Student: The target is a GntR regulatory protein from Hyphomicrobiales: MHEALQADILMGRLRPRERLVEDDLILRFEATRHAVRRGLDELESEGLVVRQPNRGVRVRDYSRKEVEDLYEIRTALESLAASRILVPADADYVARLKDIAARHEAASRERRFMELSRLNNAFHETLYSGCGNPELSAAIRHYSVMTQPIRTRGFPDQGLRETAIREHWQMIEAIEKGRLDDLVTLCRDHITWPKDFYLRTNGPADALAAE

The starting minibinder is: NDDDDLTEEEQKELMMVQYGPFVLQAIQRVRREAAAAIAASDDDGDDAEDVIADAKEEIRVIRGIFQLMIDQAVN

Computed backbone of the complex, before any changes:
Amino acid sequence: MHEALQADILMGRLRPRERLVEDDLILRFEATRHAVRRGLDELESEGLVVRQPNRGVRVRDYSRKEVEDLYEIRTALESLAASRILVPADADYVARLKDIAARHEAASRERRFMELSRLNNAFHETLYSGCGNPELSAAIRHYSVMTQPIRTRGFPDQGLRETAIREHWQMIEAIEKGRLDDLVTLCRDHITWPKDFYLRTNGPADALAAE
Amino acid sequence: NDDDDLTEEEQKELMMVQYGPFVLQAIQRVRREAAAAIAASDDDGDDAEDVIADAKEEIRVIRGIFQLMIDQAVN
Repeated sequence: MHEALQADILMGRLRPRERLVEDDLILRFEATRHAVRRGLDELESEGLVVRQPNRGVRVRDYSRKEVEDLYEIRTALESLAASRILVPADADYVARLKDIAARHEAASRERRFMELSRLNNAFHETLYSGCGNPELSAAIRHYSVMTQPIRTRGFPDQGLRETAIREHWQMIEAIEKGRLDDLVTLCRDHITWPKDFYLRTNGPADALAAE
Repeated sequence: NDDDDLTEEEQKELMMVQYGPFVLQAIQRVRREAAAAIAASDDDGDDAEDVIADAKEEIRVIRGIFQLMIDQAVN
């Protein structure tokens, strides 16, 4: 009991306590019950929280099956897009990728995590825009947003950040050399290790139990 | 591996990175539903004002819930 509460605090976990129930939220925000229910409905509809009757609200966690299913889709879509990138690549396209990769590298080393996330998203959106299929690009973006907590779990780890930097530059090199088979492998591996890291560290409670 | 040295500011930043897009999408959905409700009604100024007031309160609650989540993750 005492250790469980202390562990939540010490680990800096993202999950709210069960004390986030409707009556407490109504009092805290001086809001109507209608507004509180609507707000919780919207957050639940977007997949951020899970409501438990009379137990409050907690951050939604992904099951192993959900993670595997989402990454099956991501792998298929991103591999297809990578295989369709036009080569020889347009010089402006390559220049944009290099600019983003350099700024991403700087943000990573300076631990500017909001900027790191923005630049990582920009790199991949620019990369896959090279496939010439806006519907595919939109689908990739959709699943990228859905997996944001999984994709970013490793941001605090310097070694994982350095791996991402290296892989971005390797992707640019593969494009410059017209090696789309290598690019497809790089893109698949690039999303796989963050998924595996998330599954190994699967939230605060699982992290404490798993180690 | 240096993630054990996160400052409170870095922890808050990571919460915003990981979950901010969901919060933004929830807020945008509330706004879209309010705009649609106003557009679908015969314009009675009181009805539009009520829809806007409800949406503002819902957004305030959504932001408040996220802020509580951030505060608990840091503390």

Tutor: All structures and binding outcomes here are computed, not measured.

Student: Take that binder as the template, our best design so far. If V23G were the only difference, would predicted binding remain the same?

Tutor: No, it would decrease sharply. V23, in the binder's first helix, only grazes target L43 and L48, and glycine loses L48. Glycine's flexibility may also weaken the helix, which could matter more.

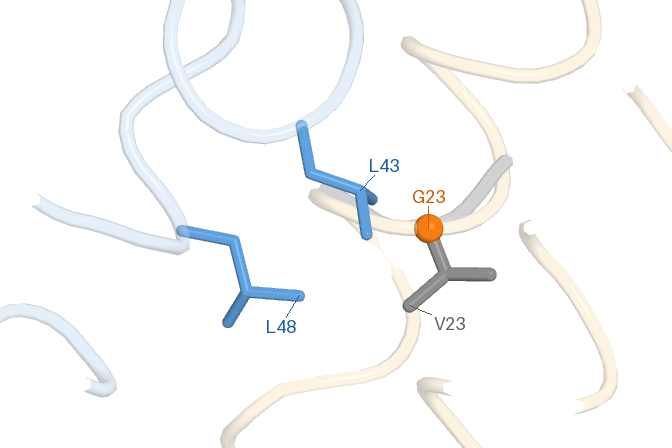
V23G beside target L43 and L48, with the old side chain gray, the new one orange and target residues blue. These views use one predicted model apiece and draw its polar contacts as dashes; the text counts only contacts that most of the models share.

Student: What happens to predicted affinity when Q72R is introduced?

Tutor: It falls. Q72, late in the binder's second helix, brushes target P16, R17 and L20. Arginine puts a positive charge near target R28, in an arginine-rich patch that probably suits it poorly.

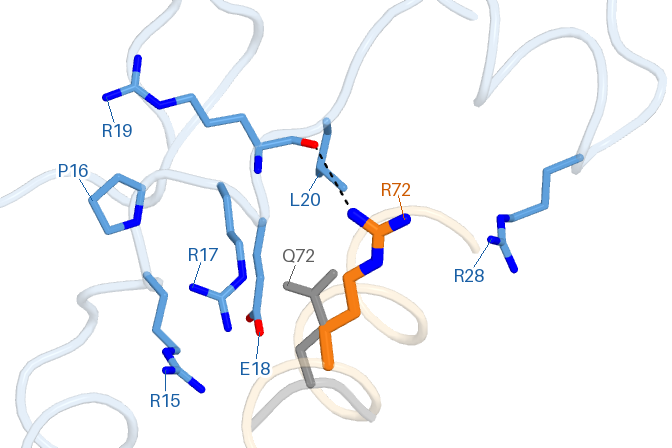
Q72R with target P16, R17, L20 and R28.

Student: Would the E13I variant improve on the template?

Tutor: No, it's a predicted setback. In the first helix, E13 lies against target F113 and M114 and hydrogen-bonds to their backbone. Isoleucine's side chain cannot form such bonds and retains only the M114 contact, which likely explains the drop.

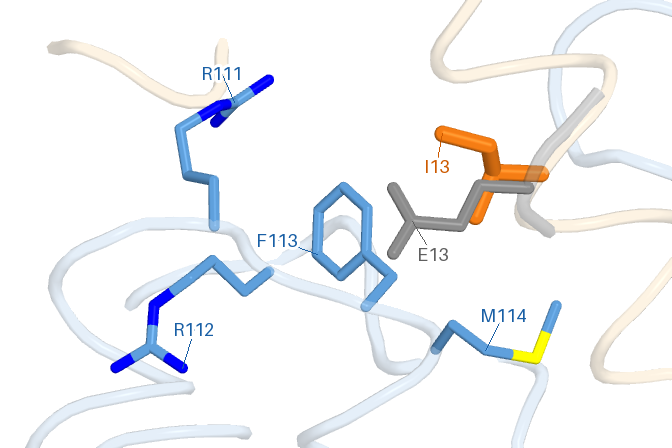
E13I with target F113 and M114.

Student: With E58L alone, would predicted binding stay the same?

Tutor: Yes, about the same. E58, in the second helix, touches target A35 and forms a salt bridge with R38. Leucine merely rests against R38, so the bridge seems replaceable.

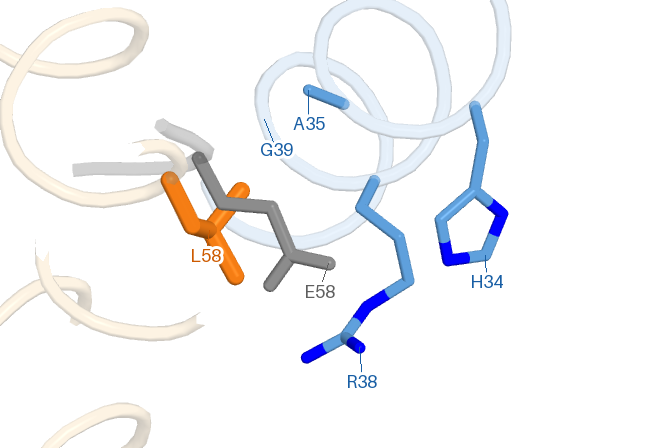
E58L with target A35 and R38.

Student: What does E58I do to predicted affinity?

Tutor: It rises, and this variant becomes the template. Isoleucine also gives up the salt bridge but touches both target A35 and R38, while binder D54 gains a hydrogen bond to target H34. Its branch near the backbone may fit this surface better than leucine's shape.

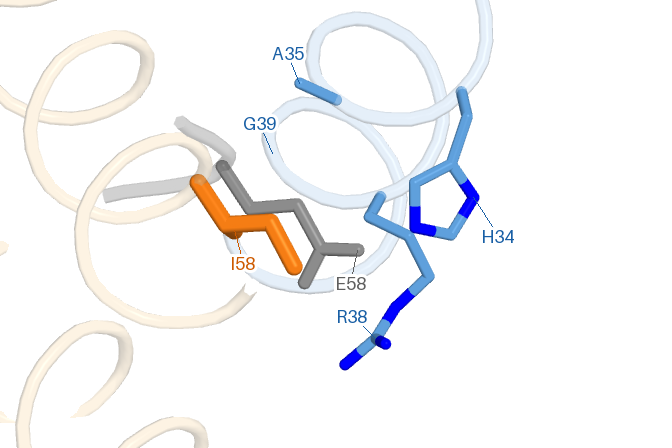
E58I with target H34, A35 and R38.

Student: Would A26V be an improvement?

Tutor: No, a large predicted setback. A26, in the first helix, sits against target E42. Valine also reaches L43 and E46, but binder F22 and Q25 lose their hold on E46. The extra bulk probably crowds a tight spot.

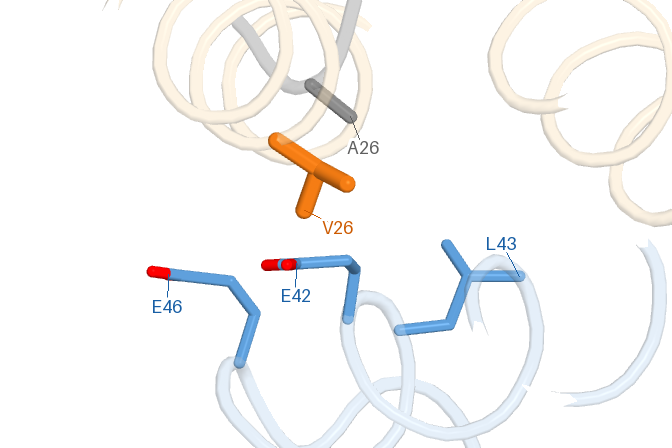
A26V with target E42, L43 and E46.

Student: With L14V and R29K together, would predicted binding be unchanged?

Tutor: No, it would increase, so both first-helix swaps join the template. Valine keeps leucine's contacts with target F113 and P156. Lysine keeps arginine's salt bridge to target E42 but drops the one to E46. Binder Q18 gains a hydrogen bond to target T152's backbone, and binder D5's backbone gains one to target R111. Neither swap can be credited separately.

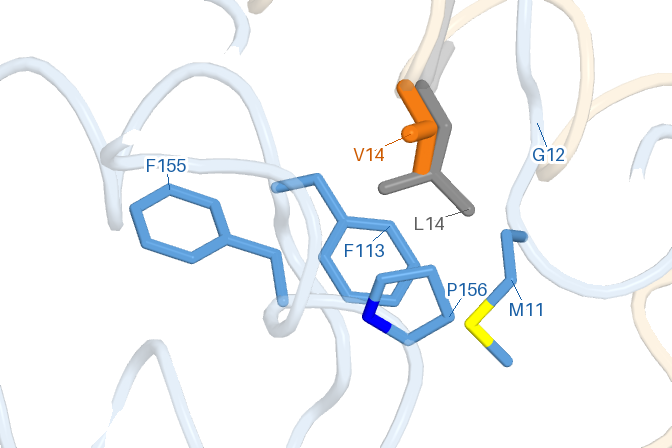
L14V with target F113 and P156.

Student: What happens to predicted affinity with D42G plus Q72R?

Tutor: It falls. Binder position 42, in a loop, has no lasting target contact either way. In this template, Q72 touches target P16 and hydrogen-bonds to E18. Arginine makes a salt bridge with E18, but leaves P16 and approaches the positive R28.

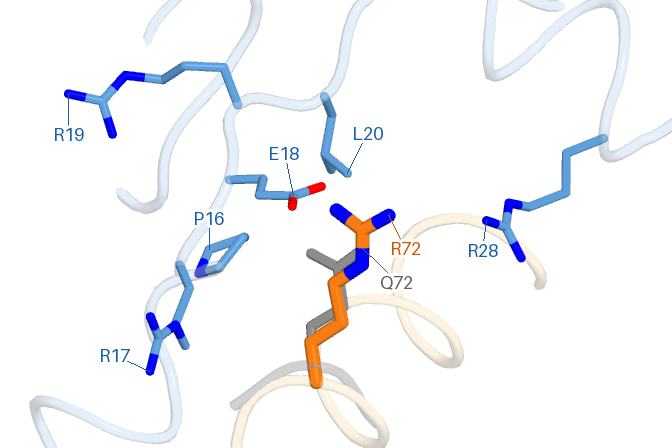
Q72R with target P16, E18 and R28.

Student: Would Q25L give us a better binder?

Tutor: No, it's predicted to be a lateral change, so the template stays. Leucine still lies against target E46 from the first helix, without glutamine's hydrogen bond. That bond appears dispensable.

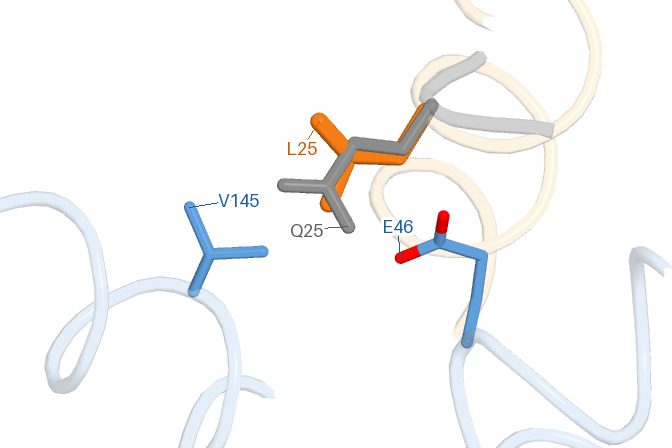
Q25L with target E46 and V145.

Student: If Q25L and Q72R came together, would predicted binding hold?

Tutor: No, it would decrease. Leucine again touches target E46, while arginine bonds to target E18's backbone and loses P16. Since Q25L alone is neutral, Q72R is the likelier cause.

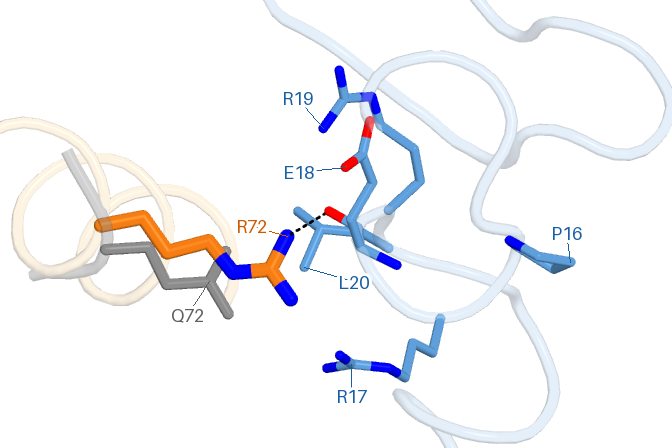
Q72R with target P16 and E18.

Student: How does predicted affinity respond to N1S with Q72R?

Tutor: It falls. The binder's first residue stays clear of the target in both forms. Arginine trades target P16 and E18 for L20 and a hydrogen bond to R19's backbone, again close to R28.

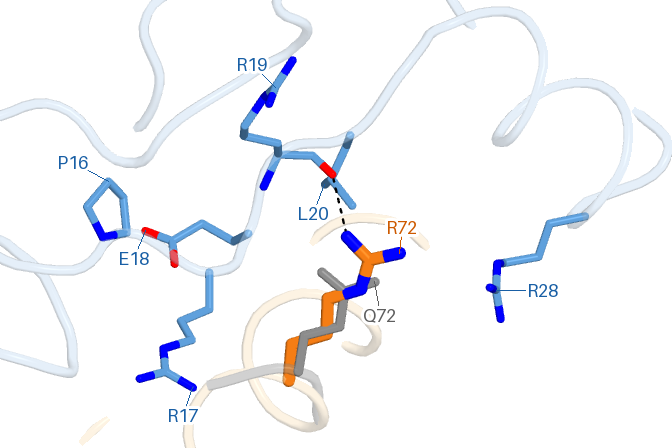
Q72R with target P16, E18, R19, L20 and R28.

Student: Would Q72R by itself improve this template?

Tutor: No, it's a predicted setback. Glutamine's contacts with target P16 and E18 vanish, leaving a like charge near R28. So this swap could account for the decline in all those pairs. Arginine settles differently across the variants, and no arrangement seems to compensate.

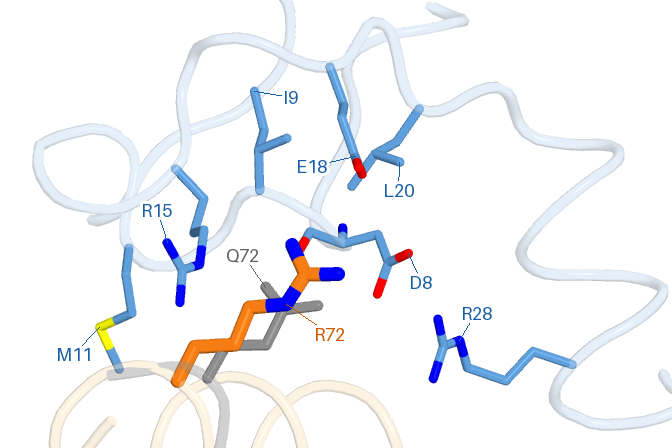
Q72R with target R15, E18, L20 and R28.

Student: If D50R were the only difference, would predicted binding remain the same?

Tutor: No, it would decrease sharply. Neither residue at this second-helix position keeps contact with the target, so direct contacts don't explain it. Binder Q18 and F66 lose some packing, and reversing the charge might disturb the binder's own structure.

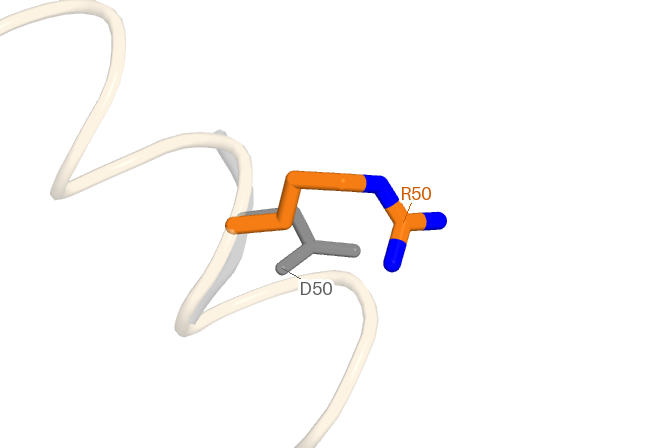
D50R, with no target residue close enough to draw.

Student: What happens to predicted affinity with M15S and K29H?

Tutor: It falls steeply. From the first helix, M15 covers target G12, R13 and L14, all of which the small serine loses. Histidine, usually uncharged, replaces lysine's salt bridge to target E42 with a hydrogen bond. Either loss could be responsible.

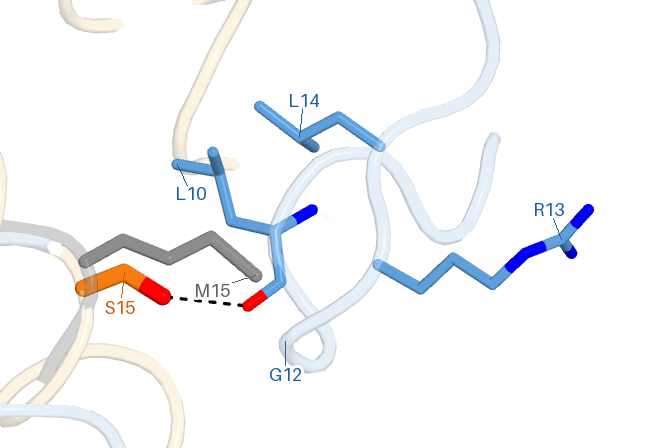
M15S with target G12, R13 and L14.

Student: Would E57N with L68N be a step forward?

Tutor: No, a large predicted setback. Both lie in the second helix. E57 hydrogen-bonds to target T32's backbone and touches A35, whereas asparagine only skims A35. L68 nestles against target L20 and R28, and its polar replacement loses L20. Asparagine also favors helices less, but the two effects can't be separated.

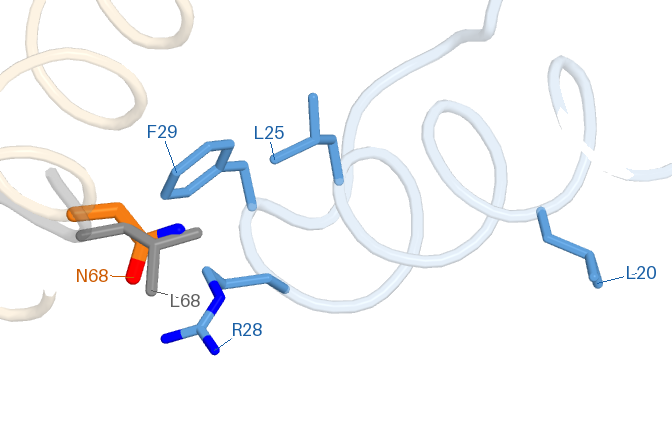
L68N with target L20 and R28.

Student: Which design is best overall, and what does this target want?

Tutor: The best predicted binder carries E58I, L14V and R29K: NDDDDLTEEEQKEVMMVQYGPFVLQAIQKVRREAAAAIAASDDDGDDAEDVIADAKEIIRVIRGIFQLMIDQAVN

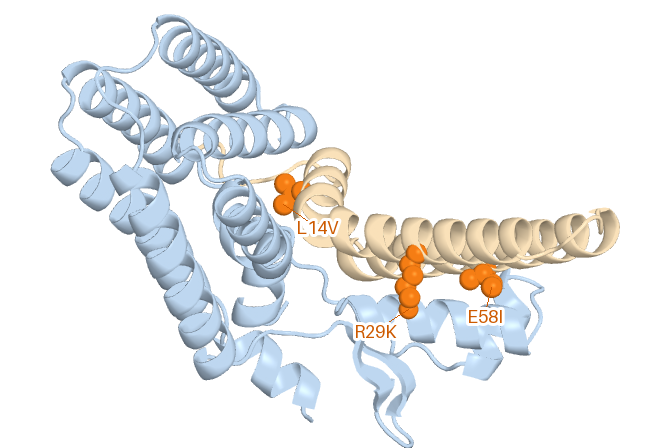
The final complex, with the target pale blue, the binder pale orange and side chains differing from the start as orange spheres.

The predictions favor two helices presenting mostly hydrophobic side chains. Binder V14, V17, Y19 and F22 cover the target surface around F113, P149 and L48, while V61, I62, I65 and M69 line the side from A35 to V59, though most of these go untested. Position 58 prefers isoleucine, 26 a small alanine, and 23 valine over glycine.

Among polar residues, they favor glutamate at 13 for the target's backbone and neutral glutamine at 72, while 25 tolerates leucine. Paired swaps more tentatively support M15, a positive charge at 29, E57 and L68. They disfavor added bulk at 26, isoleucine at 13, and arginine at 72 or even at the distant position 50.